Researcher: How does a nanobody hold a surface crowded with arginines, whose charges need partners, while also covering the nonpolar side chains among them? That is the problem on this DUF4440 domain-containing protein from Alcanivorax.

The target is: MGQVLTGRRISAYLLLIMLQGLLAACDNTPPEQAIKDALAEIETAIEDGDTGTVMDRLSDNVAIERRGRTLQRKDIHRTLVGIFFRYPNRNLTFTRIQIDLDPVTQKQARVQFTALAWGGKNVLPDDADSYQVDSHWIQDGGWKIESLIN

The starting nanobody is: QVQLVESGGGLVQAGGSLTLSCVASGRTDIIETMGWFRQAPGKEREFVAAIAWSGGSTNYADSVKGRFTISRDDAKNTVYLQMNSLKPEETAVYYCAASLIFTRDYDPVLFIYWGQGTQVTVSS

Here is the predicted structure of the unmutated complex.
């Protein structure tokens, strides 16, 4: 008796369900959560010495300025490489994250946070250096830093 | 993007004096720290002196403190190293270097622009 035909109909139905599940799994991450995820990625990349991932979170047109001149991306990257080599025991966390999303476009945000950095093995954050960061972010193939203040 | 050119090296007798110059060109206003380093044959590059771009604060290696003076002429984008009471063991290639960070950690890896170097030879 032909139960093979019934099995093929069930397999096609399962493929359609899995395809619909893949479509429903399209990235619908809210912008604020996506920015927090990007910050966590930067945090991990800094601790891992992954300068490439840090640079990928800077927009192509990133405007980190000094005395009215924009730093070139290659100079930022070479400086990070030197710092990561010199200070191999890097510990960093981002706290007090405030995200002000552009309500019109939802593709720009002001992101303010505190970076806590500390060195040495088993050192707790309460002895950390504290840096206040004020940044402008854009959504451009992912959330990326467009400029920094400080 | 920044170019550094040293000059003023040469042969000098022990106890003598020499002034090195480093002319910076290009986007020099991104520099936070300028420094002089030296490398003797078979040795690692070592720190000599540094000057901060803002405020002009200076620092020296212990071995040269009191004999060497670093200074800056902003109008010429030039950093000088005045070397007095030179010793034969100070024979080396002297390098000008620039860092984009303010730092009092003068490890060479933190300096991303380097000159070609100028030879200083101190005869006994």
């Amino acid at each position: 008796m032909g139960q093979v035909l019934t099995g093929r109909r069930i397999s096609a139905y399962l493929l359609l369900i899995m395809l619909q599940g893949l479509l429903a799994a399209c990235d619908n991450t809210p912008p604020e959560q996506a920015i927090k995820d990007a910050l966590a990625e930067i945090e991990t990349a800094i601790e891992d010495g992954d300068t490439g991932t840090v640079m990928d979170r800077l927009s192509d047109n990133v405007a980190i300025e000094r005395r009215g001149r924009t730093l070139q991306r290659k100079d930022i990257h070479r400086t990070l490489v030197g710092i990561f080599f010199r200070y191999p025991n890097r510990n960093l966390t981002f706290t007090r994250i405030q995200i002000d999303l552009d309500p019109v476009t939802q593709k720009q945000a002001r992101v303010q946070f505190t970076a806590l950095a500390w060195g040495g093995k088993n050192v707790l954050p309460d002895d950390a250096d504290s840096y206040q960061v004020d940044s402008h972010w854009i959504q451009d193939g992912g959330w990326k830093i467009e400029s920094l203040i400080n | 993007q920044v170019q550094l050119v040293e000059s003023g090296g040469g042969l000098v007798q022990a106890g003598g004096s020499l002034t090195l110059s480093c002319v910076a060109s290009g986007r020099t206003d991104i520099i936070e720290t300028m420094g002089w380093f030296r490398q003797a044959p078979g040795k690692e590059r070592e720190f000599v002196a540094a000057i901060a771009w803002s405020g002009g604060s200076t620092n020296y290696a212990d071995s040269v403190k009191g004999r060497f003076t670093i200074s800056r002429d902003d109008a010429k984008n030039t950093v000088y190293l005045q070397m007095n009471s030179l010793k034969p063991e100070e024979t080396a290639v002297y390098y000008c270097a620039a860092s984009l960070i303010f730092t009092r950690d003068y490890d060479p890896v933190l300096f991303i622009y380097w000159g070609q170097g100028t030879q200083v030879t101190v005869s006994s």

Modeller: The structures and binding changes here are computed rather than measured, and reflect how a structure prediction model rates each variant's interface. At the start, the nanobody's CDR1 loop meets target Arg66, Arg67 and Arg69, while CDR3 lies along a target helix that includes Asp75, Ile83 and Arg86.

Researcher: Take that nanobody as the baseline, with every mutation made in the binder. Should tyrosine in place of Asp107, with glutamate in place of Leu110, go into affinity maturation?

Modeller: No, the pair is predicted to undermine binding severely. In the baseline's CDR3, Asp107 forms a salt bridge with target Arg86, and Leu110 rests against target Ile83 and Arg86. The variant cannot be placed reliably. Either losing the bridge or putting charge on a nonpolar contact could be responsible.

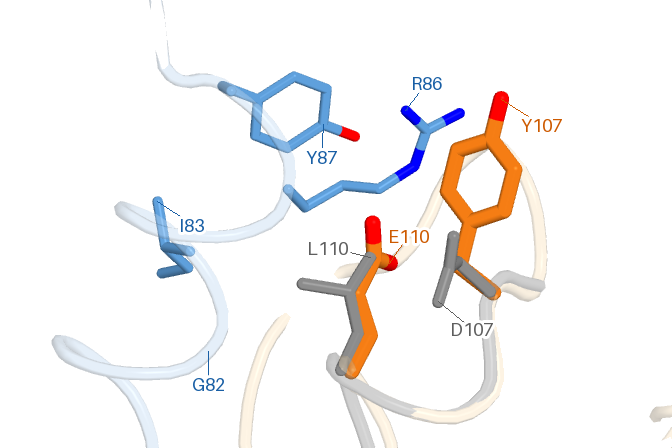
Tyrosine in place of Asp107 and glutamate in place of Leu110, with old side chains gray, new ones orange, and target Gly82, Ile83, Arg86 and Tyr87 blue. Throughout, dashed lines are the polar contacts of just the one model drawn; the text counts only contacts that most of the models share.

Researcher: What does alanine in place of Leu110 do to affinity on its own?

Modeller: It sharply lowers predicted affinity, leaving no dependable binding arrangement. A methyl group probably cannot span target Ile83 and Arg86 as leucine does, which suggests that this nonpolar bulk anchors CDR3.

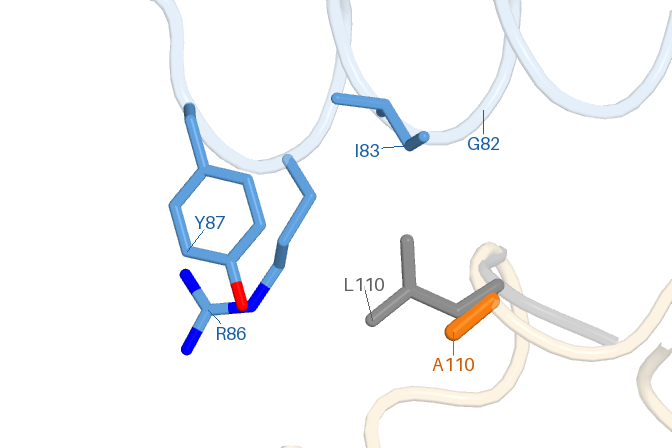
Alanine in place of Leu110, near target Ile83, Arg86 and Tyr87.

Researcher: How does glutamate in place of Ser54 compare with the baseline?

Modeller: It probably matches it in modelled binding. This CDR2 serine only grazes target Arg67, whereas glutamate lies against it. The charges are complementary, but no salt bridge appears, and serine stays.

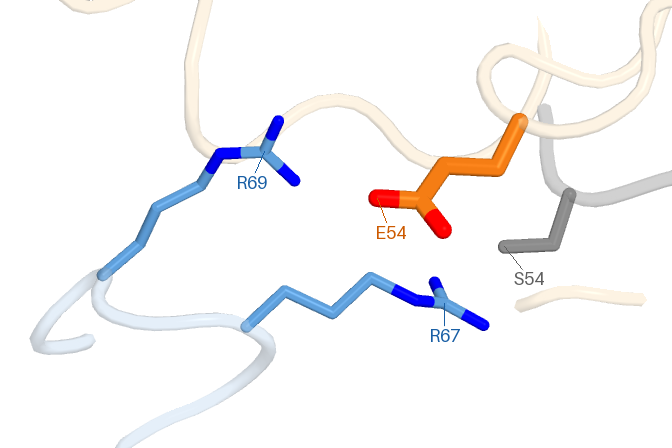
Glutamate in place of Ser54, near target Arg67 and Arg69.

Researcher: Is leucine in place of Ile101 expected to keep, gain or lose binding?

Modeller: It is expected to gain. Isoleucine at this CDR3 position contacts target Ile83, and leucine reaches target Thr79 as well. The two are the same size, so branching farther from the backbone probably fits the helix better. This design becomes the baseline.

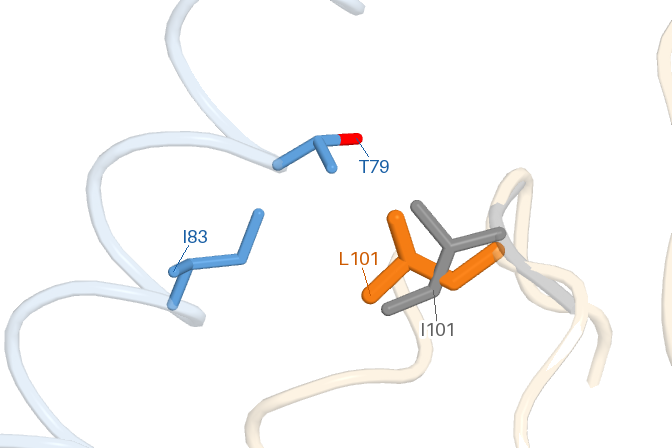
Leucine in place of Ile101, near target Thr79 and Ile83.

Researcher: Should arginine in place of Glu32 and glycine in place of Asp105 go forward?

Modeller: No, predicted binding is far weaker and the pose is uncertain. Binder Glu32 pairs with target Arg66 and Arg67, while binder Asp105 bridges to target Arg86 and hydrogen-bonds to target Tyr87. Removing both acids and adding a positive charge probably spoils the charge match, though the two effects cannot be separated.

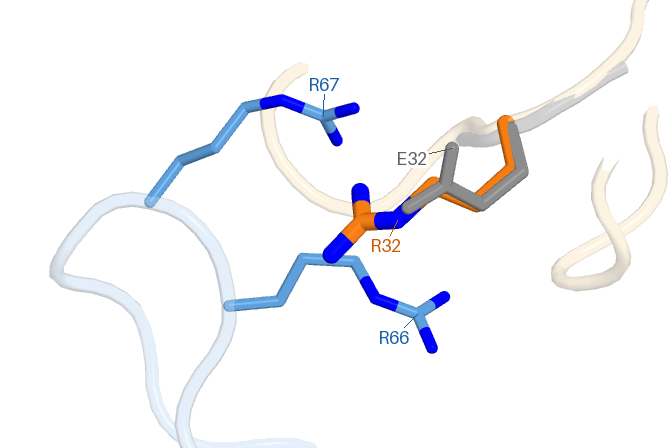
Arginine in place of Glu32, near target Arg66 and Arg67.

Researcher: What does tyrosine in place of Glu32 do to affinity?

Modeller: It lowers computed affinity. The ring leans on target Arg69, but the salt bridges to target Arg66 and Arg67 disappear. Other CDR1 contacts shift, with binder Asp29 losing its bridge to target Arg69. A neutral ring seems a poor substitute for an acid here, so Glu32 stays.

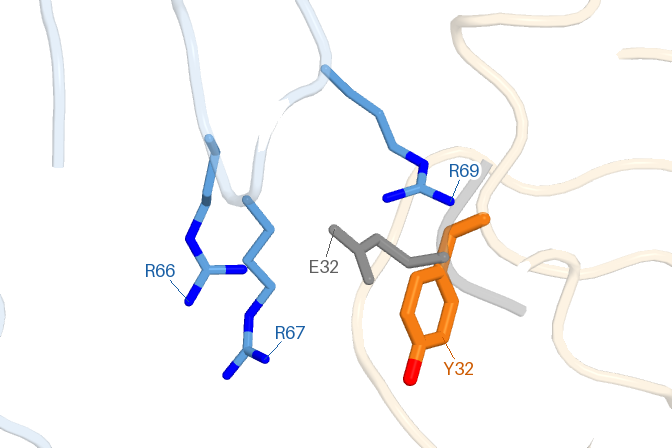
Tyrosine in place of Glu32, near target Arg66, Arg67 and Arg69.

Researcher: Evaluate asparagine in place of Arg104, with histidine in place of Ile112.

Modeller: This design is predicted to outperform the baseline, and replaces it. Neither residue at binder position 104 holds a steady contact, though shedding positive charge may help near so many arginines. Ile112 touches target Asp75 and Arg78, with a backbone hydrogen bond to the latter, while histidine sits against target Arg78 and Thr79. CDR1 also rearranges its hydrogen bonds, so the source of the gain is unclear.

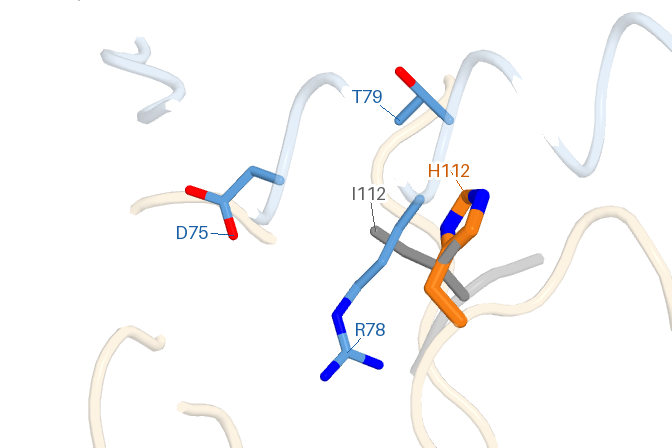
Histidine in place of Ile112, near target Asp75, Arg78 and Thr79.

Researcher: Would tyrosine in place of Arg27 keep, gain or lose binding?

Modeller: It is expected to lose a great deal. In the current baseline, this CDR1 arginine hydrogen-bonds to target Gln72 and the backbone of target Thr70, and forms a salt bridge with target Asp75. Tyrosine makes no lasting contact. Even a positive surface can apparently reward an arginine that reaches a local acid.

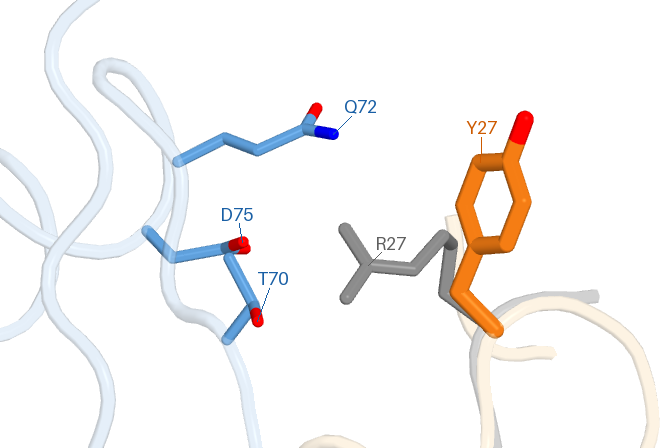
Tyrosine in place of Arg27, near target Thr70, Gln72 and Asp75.

Researcher: Do phenylalanine in place of Ile30 and tyrosine in place of Leu101 belong in affinity maturation?

Modeller: No, they are predicted to damage binding badly, and no convincing complex emerges. Binder Ile30 sits on target Leu71, and binder Leu101 on target Thr79 and Ile83. Aromatic rings may be too bulky for one or both spots.

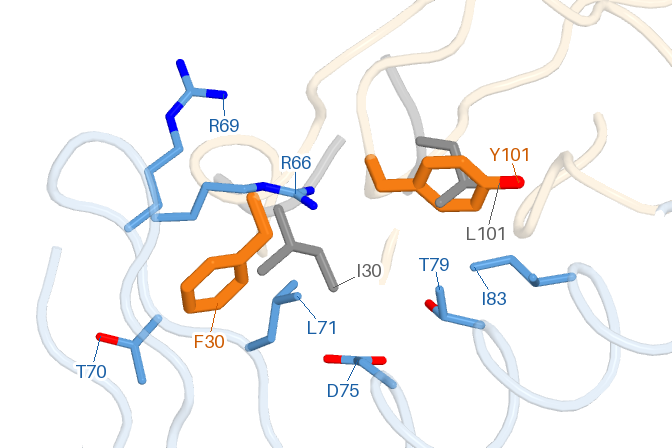
Phenylalanine in place of Ile30 and tyrosine in place of Leu101, near target Leu71, Thr79 and Ile83.

Researcher: What happens to affinity with threonine in place of Ser54 and tyrosine in place of Asp105?

Modeller: Modelled affinity falls steeply, with no reliable pose. In this baseline Ser54 hydrogen-bonds to target Arg69, and Asp105 engages target Arg86 and Tyr87. Tyrosine cannot supply aspartate's salt bridge, which is a plausible cause, but threonine may contribute.

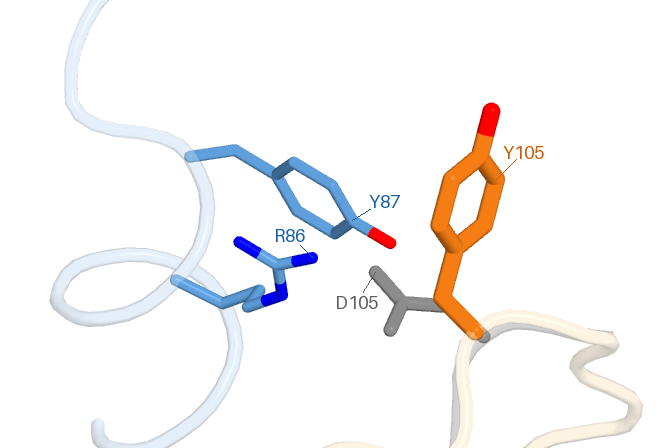
Tyrosine in place of Asp105, near target Arg86 and Tyr87.

Researcher: How does arginine in place of Thr103 fare against the baseline?

Modeller: It is predicted to underperform by a wide margin, and its placement is unresolved. This CDR3 threonine only brushes target Tyr87, so lost contacts explain little. A long, positive side chain may crowd the interface or repel the target's arginines.

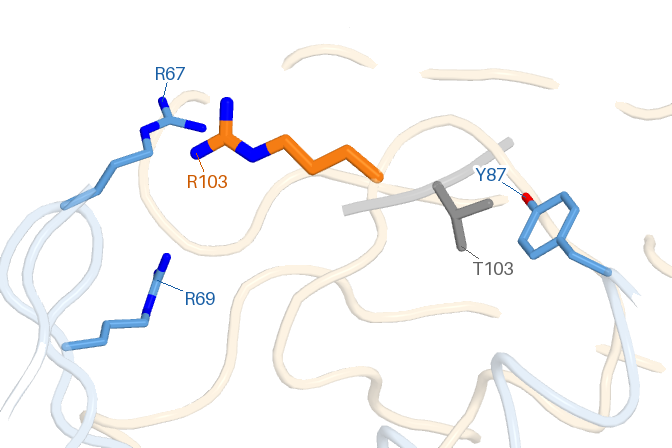
Arginine in place of Thr103, near target Arg67, Arg69 and Tyr87.

Researcher: With histidine in place of Leu101 and lysine in place of Leu110, is binding kept, gained or lost?

Modeller: A large loss is expected, with no trustworthy pose. Binder Leu101 covers target Thr79 and Ile83, and binder Leu110 now lies against target Gly82, Arg86 and Tyr87. Both replacements are more polar, and lysine may repel that arginine, but neither mutation is isolated here.

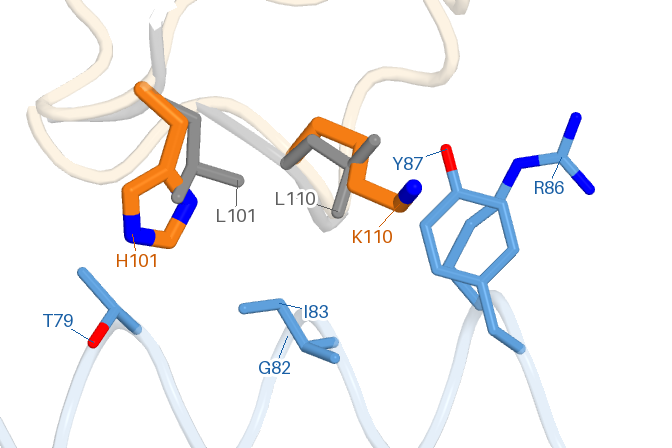
Histidine in place of Leu101 and lysine in place of Leu110, near target Thr79, Ile83 and Arg86.

Researcher: Should aspartate in place of Ser54 and valine in place of His112 be taken forward?

Modeller: Yes, together they boost predicted binding and become the baseline. Aspartate trades serine's hydrogen bond to target Arg69 for a glancing contact with target Arg67. Valine keeps contact with target Arg78 but leaves target Thr79. Those changes hardly explain a gain, but neighbouring shifts might: binder Leu100, Leu110 and Tyr113 each give up a contact and settle against target Leu71, Ile83 and Asp75, respectively.

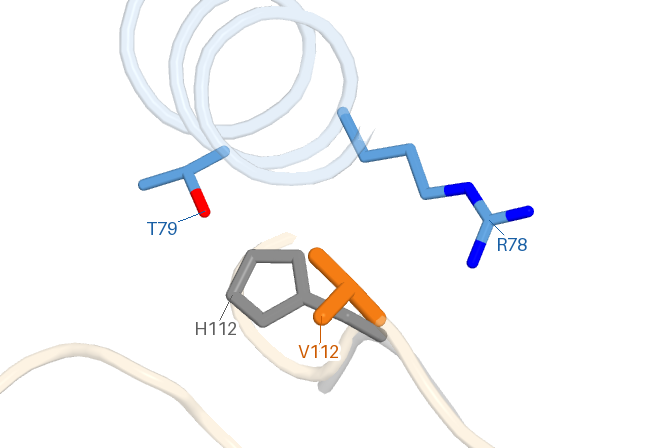
Valine in place of His112, near target Arg78 and Thr79.

Researcher: What do isoleucine in place of Leu101 and isoleucine in place of Val112 do to affinity?

Modeller: They lower predicted affinity greatly. Binder position 101 loses target Thr79 while keeping target Ile83, consistent with the earlier preference for leucine. Binder Ile112 adds a backbone hydrogen bond to target Arg78, and CDR1 contacts shift too, so the whole loss cannot be assigned to one position.

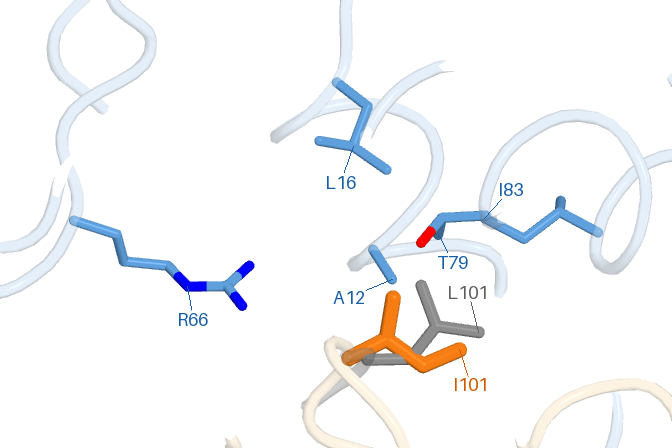
Isoleucine in place of Leu101, with target Arg66, Thr79 and Ile83.

Researcher: Compare isoleucine in place of Asp29, plus tyrosine in place of Leu100, with the baseline.

Modeller: This design is predicted to fall far short, without a settled pose. Binder Asp29 now only skims target Arg69, while binder Leu100 fits against target Leu71 and Asp75. Tyrosine may overfill that space, and losing an acid may reduce attraction to the site.

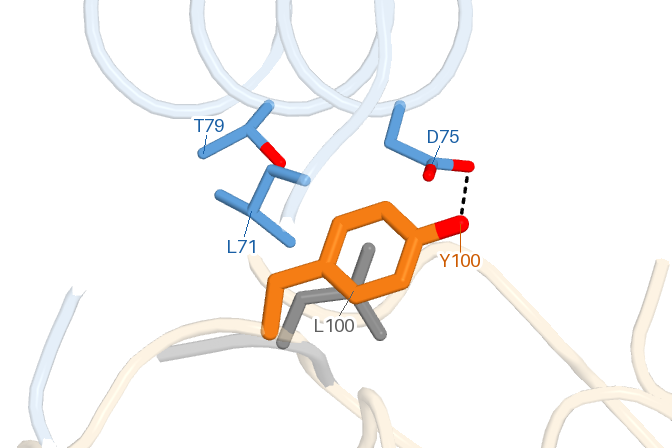
Tyrosine in place of Leu100, near target Leu71, Asp75 and Thr79.

Researcher: Is a design with asparagine in place of Thr103 and phenylalanine in place of Leu110 likely to keep, gain or lose binding?

Modeller: It is expected to lose heavily, and its new contacts cannot be read with confidence. Binder Thr103 scarcely meets target Tyr87, whereas binder Leu110 nestles among target Ile83, Arg86 and Tyr87. A rigid ring may fit poorly there despite being nonpolar, although asparagine could also disturb the loop.

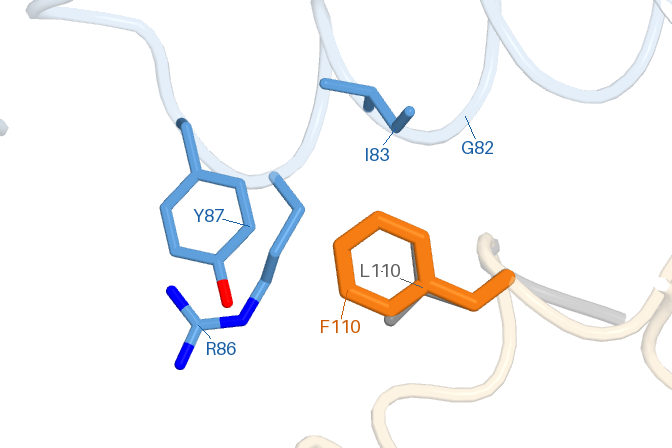
Phenylalanine in place of Leu110, near target Ile83, Arg86 and Tyr87.

Researcher: Should valine in place of Met34 go into affinity maturation?

Modeller: It is optional, as computed binding seems unaffected. Neither side chain at this CDR1 position makes a persistent contact with the target, and the baseline keeps methionine.

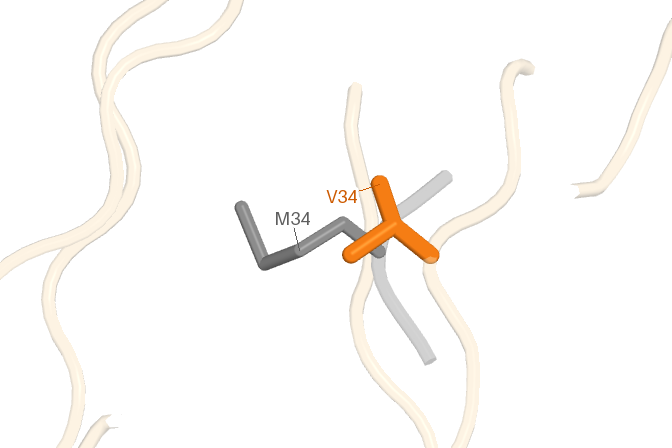
Valine in place of Met34, with no target residue close enough to show.

Researcher: Which design comes out best overall?

Modeller: The one with aspartate in place of Ser54, leucine in place of Ile101, asparagine in place of Arg104 and valine in place of Ile112. It is predicted to bind far better than the starting nanobody, with a confidently modelled interface.

Its sequence is: QVQLVESGGGLVQAGGSLTLSCVASGRTDIIETMGWFRQAPGKEREFVAAIAWDGGSTNYADSVKGRFTISRDDAKNTVYLQMNSLKPEETAVYYCAASLLFTNDYDPVLFVYWGQGTQVTVSS

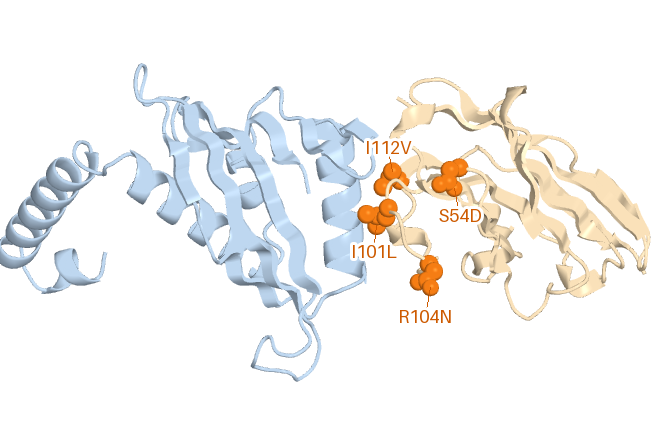
The final complex, with the target pale blue, the binder pale orange and the side chains that differ from the start as orange spheres.

Researcher: What does this target want from a binder?

Modeller: The predictions favor acids that meet its arginines directly: binder Glu32 at target Arg67 and Arg69, and binder Asp105 and Asp107 at target Arg86. Those two aspartates change only alongside other mutations, so their individual value is less certain. Binder Arg27 is a positive residue worth keeping, and in the final design it hydrogen-bonds to the backbone of target Thr70.

Between the charges, the predictions favor aliphatic side chains of a particular shape. The clearest cases are binder Leu101 on target Thr79 and Ile83, and binder Leu110 among target Ile83, Arg86 and Tyr87. Binder Ile30 and Leu100 cover target Leu71, and binder Val112 meets target Arg78. That valine, like binder Asp54 and Asn104, is supported only as part of a pair.

In the binder, they argue against shrinking Leu110, putting arginine at position 103, or replacing Arg27 or Glu32 with tyrosine. More tentatively, since the evidence comes from paired mutations, they disfavor aromatic or charged replacements for the leucines of CDR3.